An arginine at the end of an alanine-rich helix was the landmark of this site, a long charged side chain beside a run of small ones. The target was a nuclear transport factor 2 family protein from Arthrobacter, possibly just one domain of it, and the binder was a nanobody.

Target sequence: MIVRPSPAVVVSAYWAARERGDETAARELLAEDLEWTVVGRHAAVVGTYRGPDQFFNQLVAGNAAVFQPGTAQSRILGIFEDAQQNTVVTHTRKTARTRTGLHFDNEIVTIMTIAHGRIRICREFMDLAEVNRTFGANPPLDPTATGSPAAPVPERKTT

Starting nanobody: QVQLQESGGGLVQAGGSLRLSCAAAGRIDSIFKVGWFRQAPGKEREFVGTMYVVDGRTYYADSVKGRFIISRDNAKNTVYLQMNSLKPEDTAVYYCAAQVYYTSNPEDYDYWGQGTQVTVSS

Predicted starting complex, target first:
């Protein structure tokens, strides 16, 4: 009887492949219909990347364009699994030196959903102030990112 | 929790072959990779080879590459180390080990077997 790897094993294999620079192995662990979201507003990396090609050609390549080659490292601080929901939470610390000489240091949480032995959905949470400090651009304003203003309600003004 | 038990060690003549087994029990679905290590008396433990469980990829130390082959039988939850063209320098206690989390240190294994002696006579 073949034992299916736990969701945490799938995620571990993905991180191991990324850290050794094996893009072929890493791609095999991503679903073709991958949805990878960097959650947040007003920062260069935020948004949803669909499929492994967009993820690698935009998000990964975008980070590589900012960082000095060979300086980016991710350290796993914790892996937490809910096998019944096929969900893995990772807590990592990513460090790198930017090409402009700054030190990037970010604690990152991912919430990953595993389907058919592959990462299907990832939501990535990080300190976007650190991103803005080291990537150098002011974030664009996103009118929807601040949430809808509460309807202009007289109650606020009458108090 | 993972438990590992090596077997198949023994005395063999130089040039011979021996197959070691590493049987896994417990949370075997949590095993990310299995490694083989060896330790000769008075020496530091030495990496021999590893297998990534998800895709079966294997990697070997230079000293054993081409002579040792890691394989598995998933139905038996067992990983094998086939050792061919054995030399007296291969004499050691052999350990299997399992890692359940990725780390950047290739020798960070969480669970270890008790070891099995391999002796290669000249």
């Amino acid at each position: 009887m073949i034992v299916r790897p736990s969701p945490a094993v799938v995620v571990s294999a993905y991180w191991a492949a990324r850290e050794r620079g094996d893009e072929t192995a890493a791609r095999e662990l991503l679903a073709e219909d991958l949805e990878w979201t960097v959650v947040g507003r007003h920062a260069a990396v935020v948004g949803t990347y669909r499929g492994p090609d967009q993820f690698f050609n935009q998000l990964v390549a975008g980070n590589a364009a900012v960082f000095q080659p060979g300086t980016a490292q991710s350290r796993i601080l914790g892996i937490f699994e809910d096998a019944q929901q096929n969900t893995v939470v990772t807590h990592t610390r990513k460090t790198a030196r930017t090409r402009t000489g700054l030190h990037f240091d970010n604690e990152i949480v991912t919430i990953m959903t595993i389907a058919h032995g592959r990462i299907r959905i990832c939501r990535e949470f990080m300190d976007l102030a650190e991103v803005n400090r080291t990537f150098g651009a002011n974030p664009p304003l996103d009118p929807t990112a601040t949430g809808s203003p509460a309807a202009p309600v007289p109650e606020r003004k009458t108090t | 929790q993972v438990q590992l038990q090596e077997s198949g060690g023994g005395l063999v003549q130089a040039g011979g072959s021996l197959r070691l087994s590493c049987a896994a029990a417990g949370r075997i679905d949590s095993i990310f990779k299995v490694g083989w290590f060896r330790q000769a008396p008075g020496k530091e433990r030495e990496f021999v080879g590893t297998m990534y469980v998800v895709d079966g990829r294997t990697y070997y130390a230079d000293s054993v590459k081409g002579r040792f082959i890691i394989s598995r039988d998933n139905a038996k939850n067992t990983v094998y180390l086939q050792m061919n063209s054995l030399k007296p320098e291969d004499t050691a206690v052999y350990y299997c080990a399992a890692q359940v989390y990725y780390t950047s240190n290739p020798e960070d294994y969480d669970y270890w077997g008790q070891g099995t002696q391999v002796t290669v006579s000249s």

All structures and outcomes here came from computation, and none was checked by experiment. Numbering runs sequentially along each chain rather than following an antibody scheme. Each round was built on and compared with the best design so far, called the reference.

Round 1 combined D29Y in CDR1 with Y52M in CDR2, and predicted binding was weaker. The binder's Asp29 had formed a backbone-to-backbone hydrogen bond with target Ser6, while its Tyr52 had rested on target Ala16. The variant could not be placed reliably on the target, so neither replacement could be singled out.

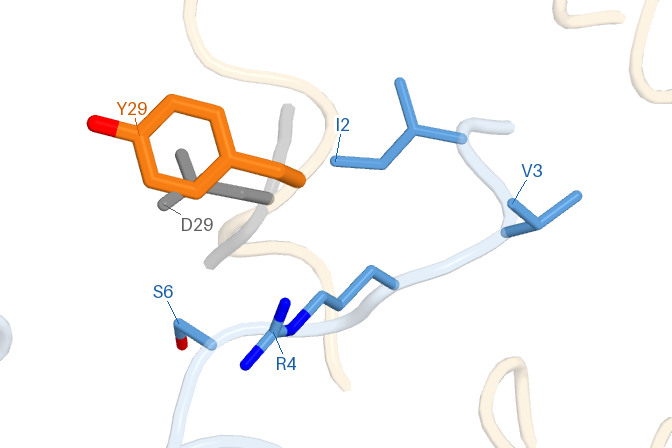
D29Y near target Ile2, Val3, Arg4 and Ser6, with the old side chain in gray, the new one in orange and target residues in blue. Only one of the repeated predictions is pictured each time, with dashes for its possible hydrogen bonds; the text goes by what most predictions agree on, which may be fewer bonds.

In round 2, R27Y and D29Q in CDR1 with R57N in CDR2 scored below the reference. Binder Arg27 had only grazed target Ser6, but Arg57 had lain against target Ala25 and formed a salt bridge with Glu28. Short, neutral asparagine cannot supply that bridge, which may have mattered, though no trustworthy complex emerged to show it.

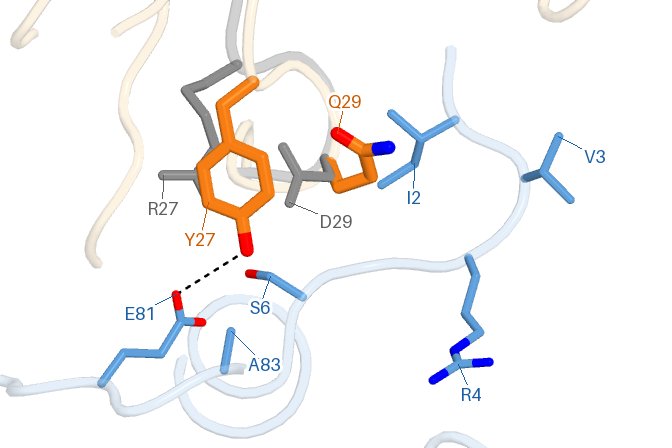
D29Q and R27Y near target Ile2, Val3, Arg4, Ser6, Glu81 and Ala83.

Round 3 tried Y59E in CDR2, which was predicted to boost binding and was carried forward. The tyrosine had brushed target Arg20 and Asp22, and the glutamate made no lasting contact. Binder Arg57 shifted onto target Arg20, giving up Ala25 and its bridge to Glu28. An acid near Arg20 might have been electrostatically helpful, but the contacts did not explain the gain.

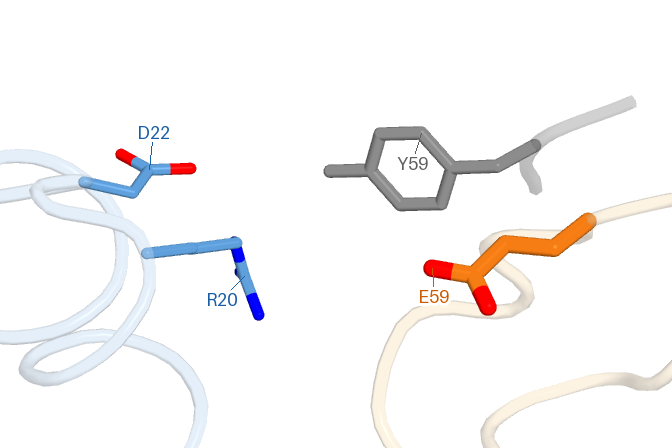
Y59E beside target Arg20 and Asp22.

With F32L in CDR1 and V100K in CDR3, round 4 scored far above the reference and took its place. Phe32 had covered target Ser12, Ala13 and Ala16, whereas the smaller leucine covered only the first two. Binder Tyr52 gained packing on target Ala16 and Arg20, and binder Val54 reached target Leu29. Lost were the Arg57 packing on Arg20, a salt bridge from binder Arg27 to target Glu81, and a backbone hydrogen bond from binder Tyr102 to target Ser12.

Val100 had skimmed target Val9, and Lys100 found no stable partner. Leucine plausibly left room for CDR2 to settle against the helix, although the two replacements were not separated here.

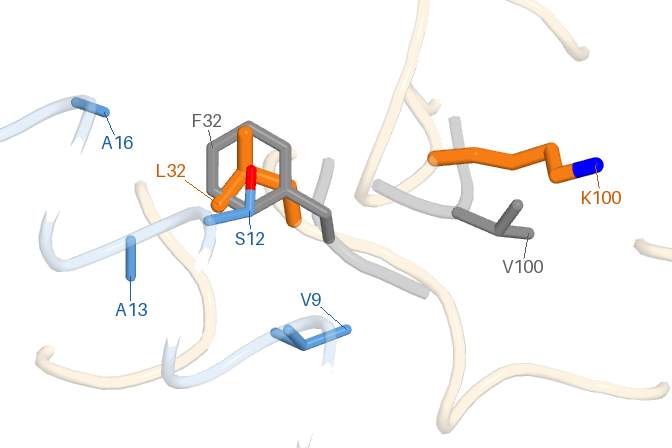
F32L and V100K with target Val9, Ser12, Ala13 and Ala16.

Round 5 brought D29S, L32K and, in CDR3, Y101R, and predicted binding was much weaker. In the reference, binder Tyr101 lay against target Ala8, Val9 and Ile79 and made a backbone hydrogen bond to Ser12. No dependable binding mode was found for the variant. Putting positive charges at positions 32 and 101, both facing largely nonpolar surface, was a likely cause.

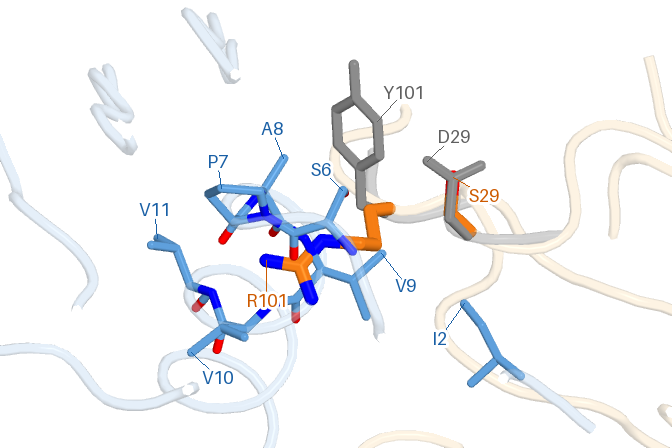
Y101R and D29S, overlaid on the reference pose, near target Ile2 and Ser6 through Val11.

Y101V alone, in round 6, was predicted to diminish binding sharply, and the modelled complex became uncertain. Valine is hydrophobic but probably too short to span from target Ala8 and Val9 on the helix to Ile79 on the strand, as the tyrosine ring had.

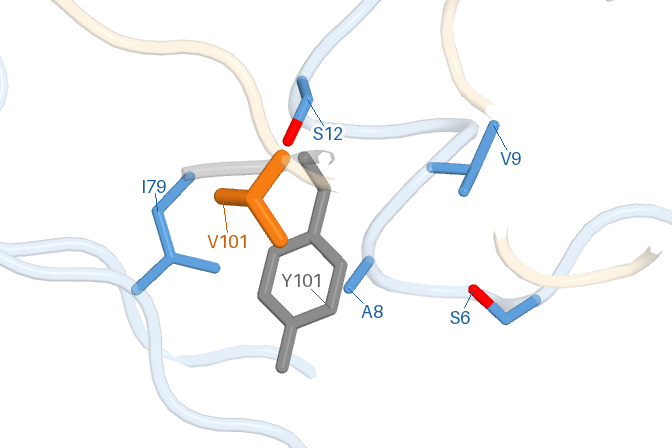
Y101V with target Ser6, Ala8, Val9, Ser12 and Ile79.

Round 7 made S104D in CDR3, and predicted binding was essentially unchanged, so the serine stayed. It had no persistent contact, while the aspartate picked up a backbone hydrogen bond to target Arg75. A polar contact at the rim may gain little because water competes for it.

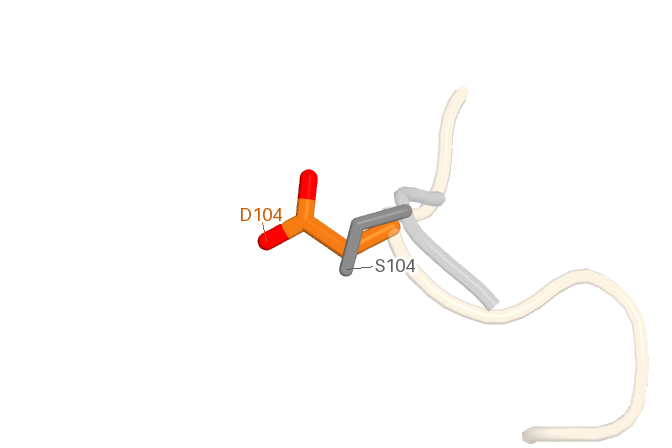
S104D, with no target residue close enough to be drawn.

Three CDR2 replacements, Y52S, V53I and R57S, scored far below the reference in round 8. Binder Tyr52 had covered target Ala16 and Arg20, and Val53 had no regular partner. Arg57 in this reference touched target Ala25 and bridged to both Asp22 and Glu28, despite the like charge of Arg20 nearby. The variant's position was unresolved, but two serines would presumably have stripped away both ring packing and charge pairing.

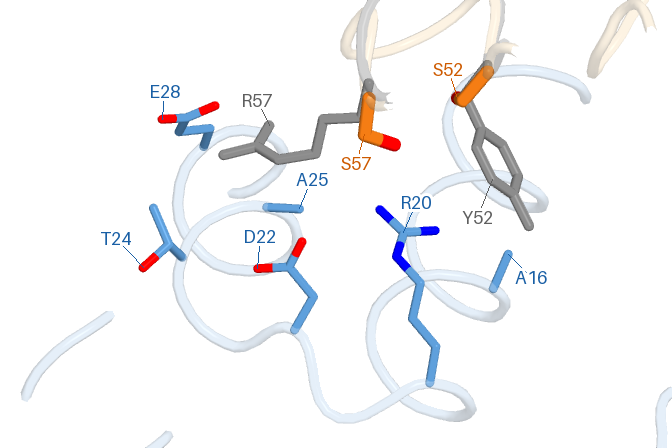
R57S and Y52S, overlaid on the reference pose, with target Ala16, Arg20, Asp22, Thr24, Ala25 and Glu28.

For round 9, D29G and L32Q, predicted binding was much weaker, with no credible docking. Glycine retains the backbone atoms that bonded to target Ser6 but could have loosened CDR1. Glutamine would have put a polar amide where leucine met target Ser12 and Ala13. Either could have been responsible.

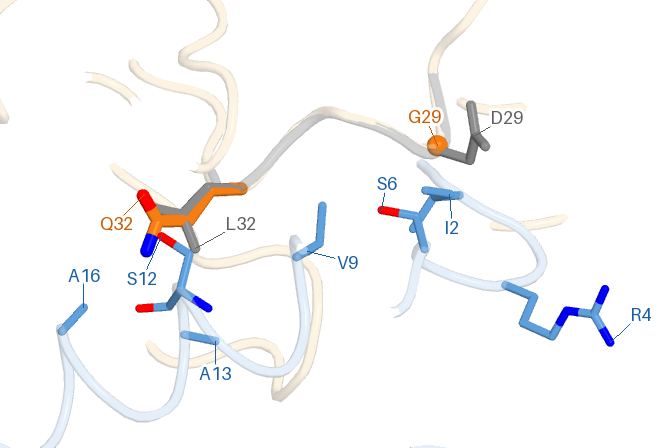
D29G and L32Q, overlaid on the reference pose, near target Ser6, Val9, Ser12, Ala13 and Ala16.

Round 10 paired L32I with V54Y in CDR2 and was predicted to diminish binding greatly. Binder Val54 had fitted against target Ala13 and Leu29, where a tyrosine may have been too bulky. Isoleucine branches closer to the backbone than leucine and might also have sat poorly on Ser12 and Ala13. Without a reliable structure, both explanations remained guesses.

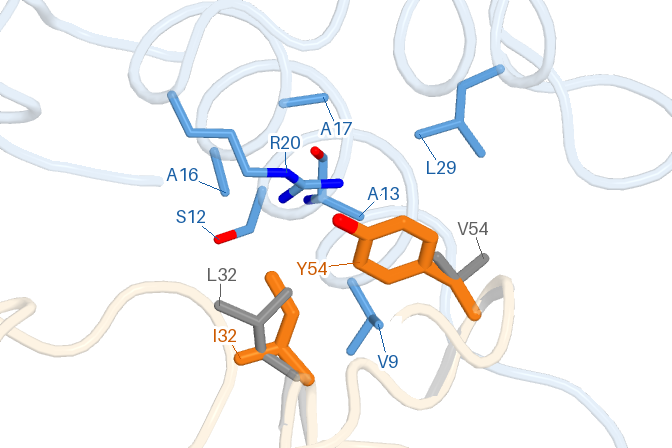
V54Y and L32I, overlaid on the reference pose, with target Ser12, Ala13, Ala16, Arg20 and Leu29.

In round 11, I28T in CDR1 together with L32F scored far below the reference. Ile28 had no steady contact, and the threonine just reached target Met1. Phe32 reclaimed target Ala16, while binder Tyr52 lost Ala16 and Arg20 and Val54 lost Leu29. Binder Asp55 gained a salt bridge to target Arg20, Arg57 leaned on that residue again, and Tyr102 recovered its backbone bond to Ser12, but these evidently did not compensate.

This largely reversed the contact changes of round 4 even with Lys100 still present, suggesting that a ring at position 32 crowded CDR2 off the helix.

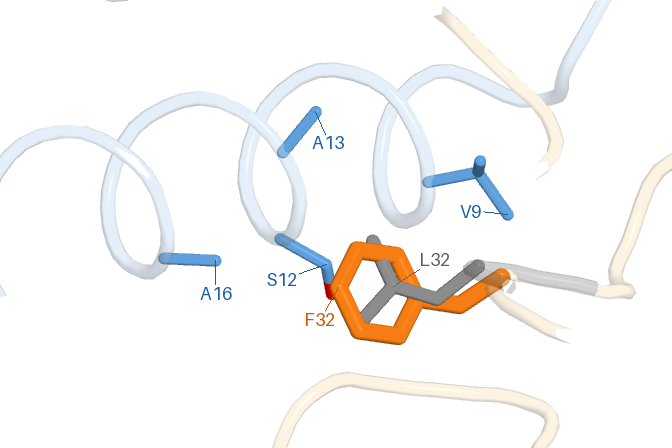
L32F with target Val9, Ser12, Ala13 and Ala16.

Round 12 tested Y101Q alone, and predicted binding was far weaker, with the nanobody's placement left in doubt. Glutamine reaches farther than valine but offers no broad nonpolar face to target Ala8, Val9 and Ile79. Taken with round 6, this implied that the spot needed size and hydrophobic surface together.

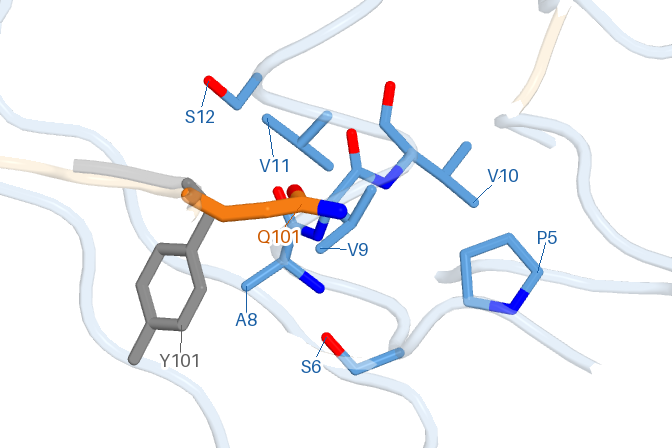
Y101Q, overlaid on the reference pose, near target Pro5, Ser6 and Ala8 through Ser12.

Round 13 combined I28T, S30R in CDR1 and E59F, which were predicted to boost binding, and all three entered the reference. Thr28 lightly touched target Val3, and Arg30 grazed Ser6 and Val9 just as the serine had. Glu59 had been only marginally in contact with target Arg20, whereas Phe59 packed against it. Binder Tyr52 let go of Arg20, and framework Asn74 gained target Ile2.

An aromatic ring can lie favorably along an arginine, making Phe59 a plausible contributor. It was not isolated, however, and tyrosine there had scored below glutamate in round 3, so a ring was no guarantee. The presence of Thr28 also made Phe32 the likelier cause of the drop in round 11.

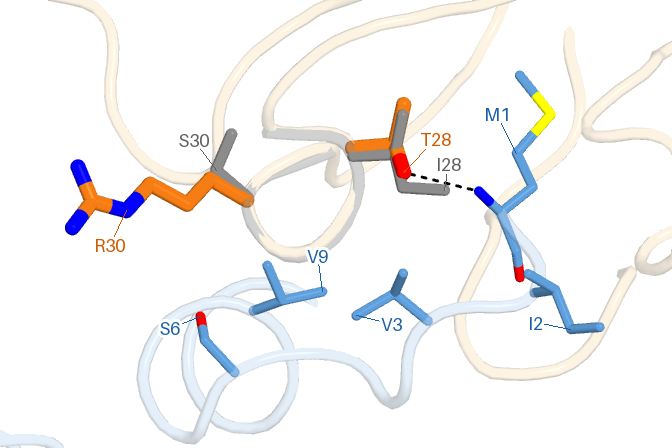
S30R and I28T near target Met1, Ile2, Val3, Ser6 and Val9.

T28Y, D29F and Y101V made up round 14 and scored far below the reference, yielding no convincing complex. The two new rings sat where the binder had lightly met target Val3 and bonded to Ser6. Since Y101V had been very costly by itself, little could be concluded about them.

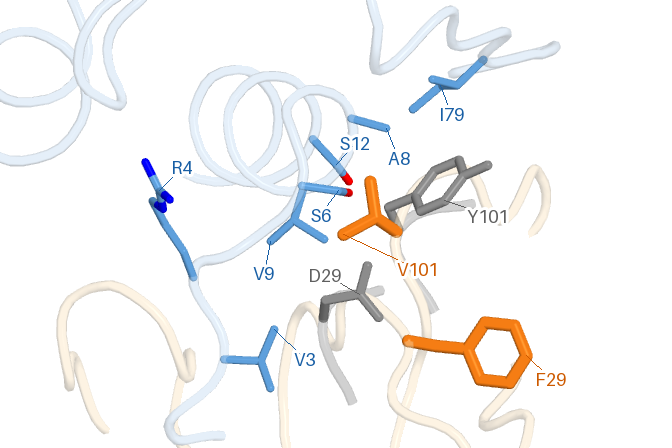
Y101V and D29F, overlaid on the reference pose, with target Val3, Ser6, Ala8, Val9, Ser12 and Ile79.

In round 15, T28E with Y102V in CDR3 was predicted to diminish binding heavily. Binder Tyr102, which in the starting design faced the helix, lay in this reference along target Ile76, Leu77, Gly78 and Ile79 and hydrogen-bonded to the Leu77 backbone. Valine lacks both its ring and its hydroxyl. That seemed more important than a change at the lightly engaged position 28, but the variant had no well-defined pose and the replacements were not separated.

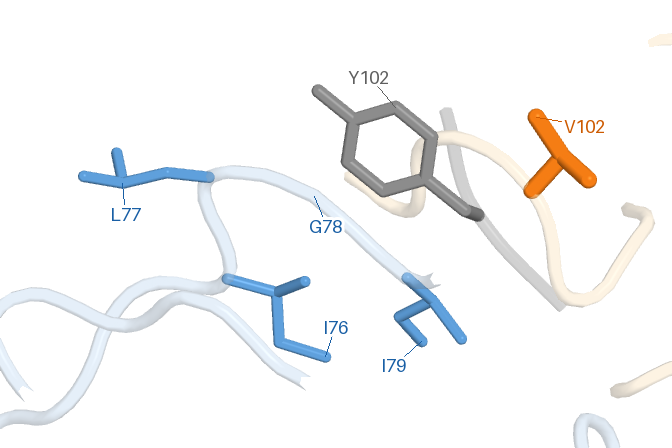
Y102V, overlaid on the reference pose, with target Ile76, Leu77, Gly78 and Ile79.

The best design was the one from round 13, carrying I28T, S30R, F32L, Y59F and V100K. Its predicted binding was far stronger than that of the starting nanobody, and its interface was modelled with confidence.

Final nanobody: QVQLQESGGGLVQAGGSLRLSCAAAGRTDRILKVGWFRQAPGKEREFVGTMYVVDGRTFYADSVKGRFIISRDNAKNTVYLQMNSLKPEDTAVYYCAAQKYYTSNPEDYDYWGQGTQVTVSS

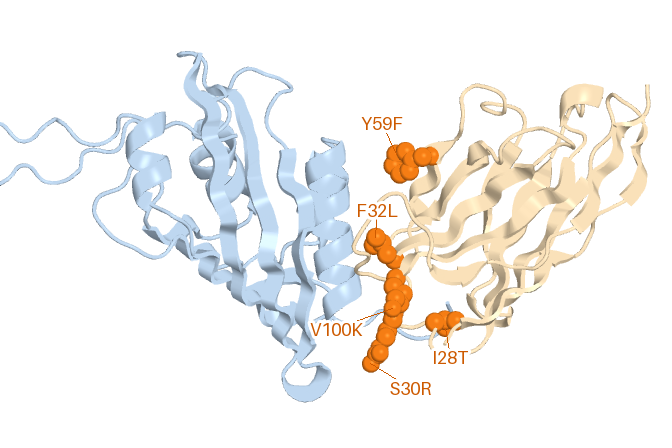
The whole final complex, with the target in pale blue, the binder in pale orange and side chains that differ from the start as orange spheres.

The predictions favored a binder with two aromatic side chains in CDR3: Tyr101 spanning target Ala8, Val9 and Ile79, and, on less direct evidence, Tyr102 along the strand from Ile76 to Ile79. Over the helix they favored modest aliphatic residues, Leu32 on target Ser12 and Ala13 and Val54 on Ala13 and Leu29, leaving Ala16 to binder Tyr52. The best model also had Phe59 against target Arg20, Arg57 paired with target Asp22 and Glu28, and the Asp29 backbone bonded to target Ser6, though none of these residues was tested alone.

The clearest thing to avoid was a small or polar side chain at position 101. Variants with a ring, a charge or an amide at position 32, extra bulk at 54, or serines at 52 and 57 were also disfavored, always alongside other replacements. An added hydrogen bond at the rim brought no predicted benefit, and the close fit of nonpolar side chains to the helix and its neighboring strand appeared to matter most.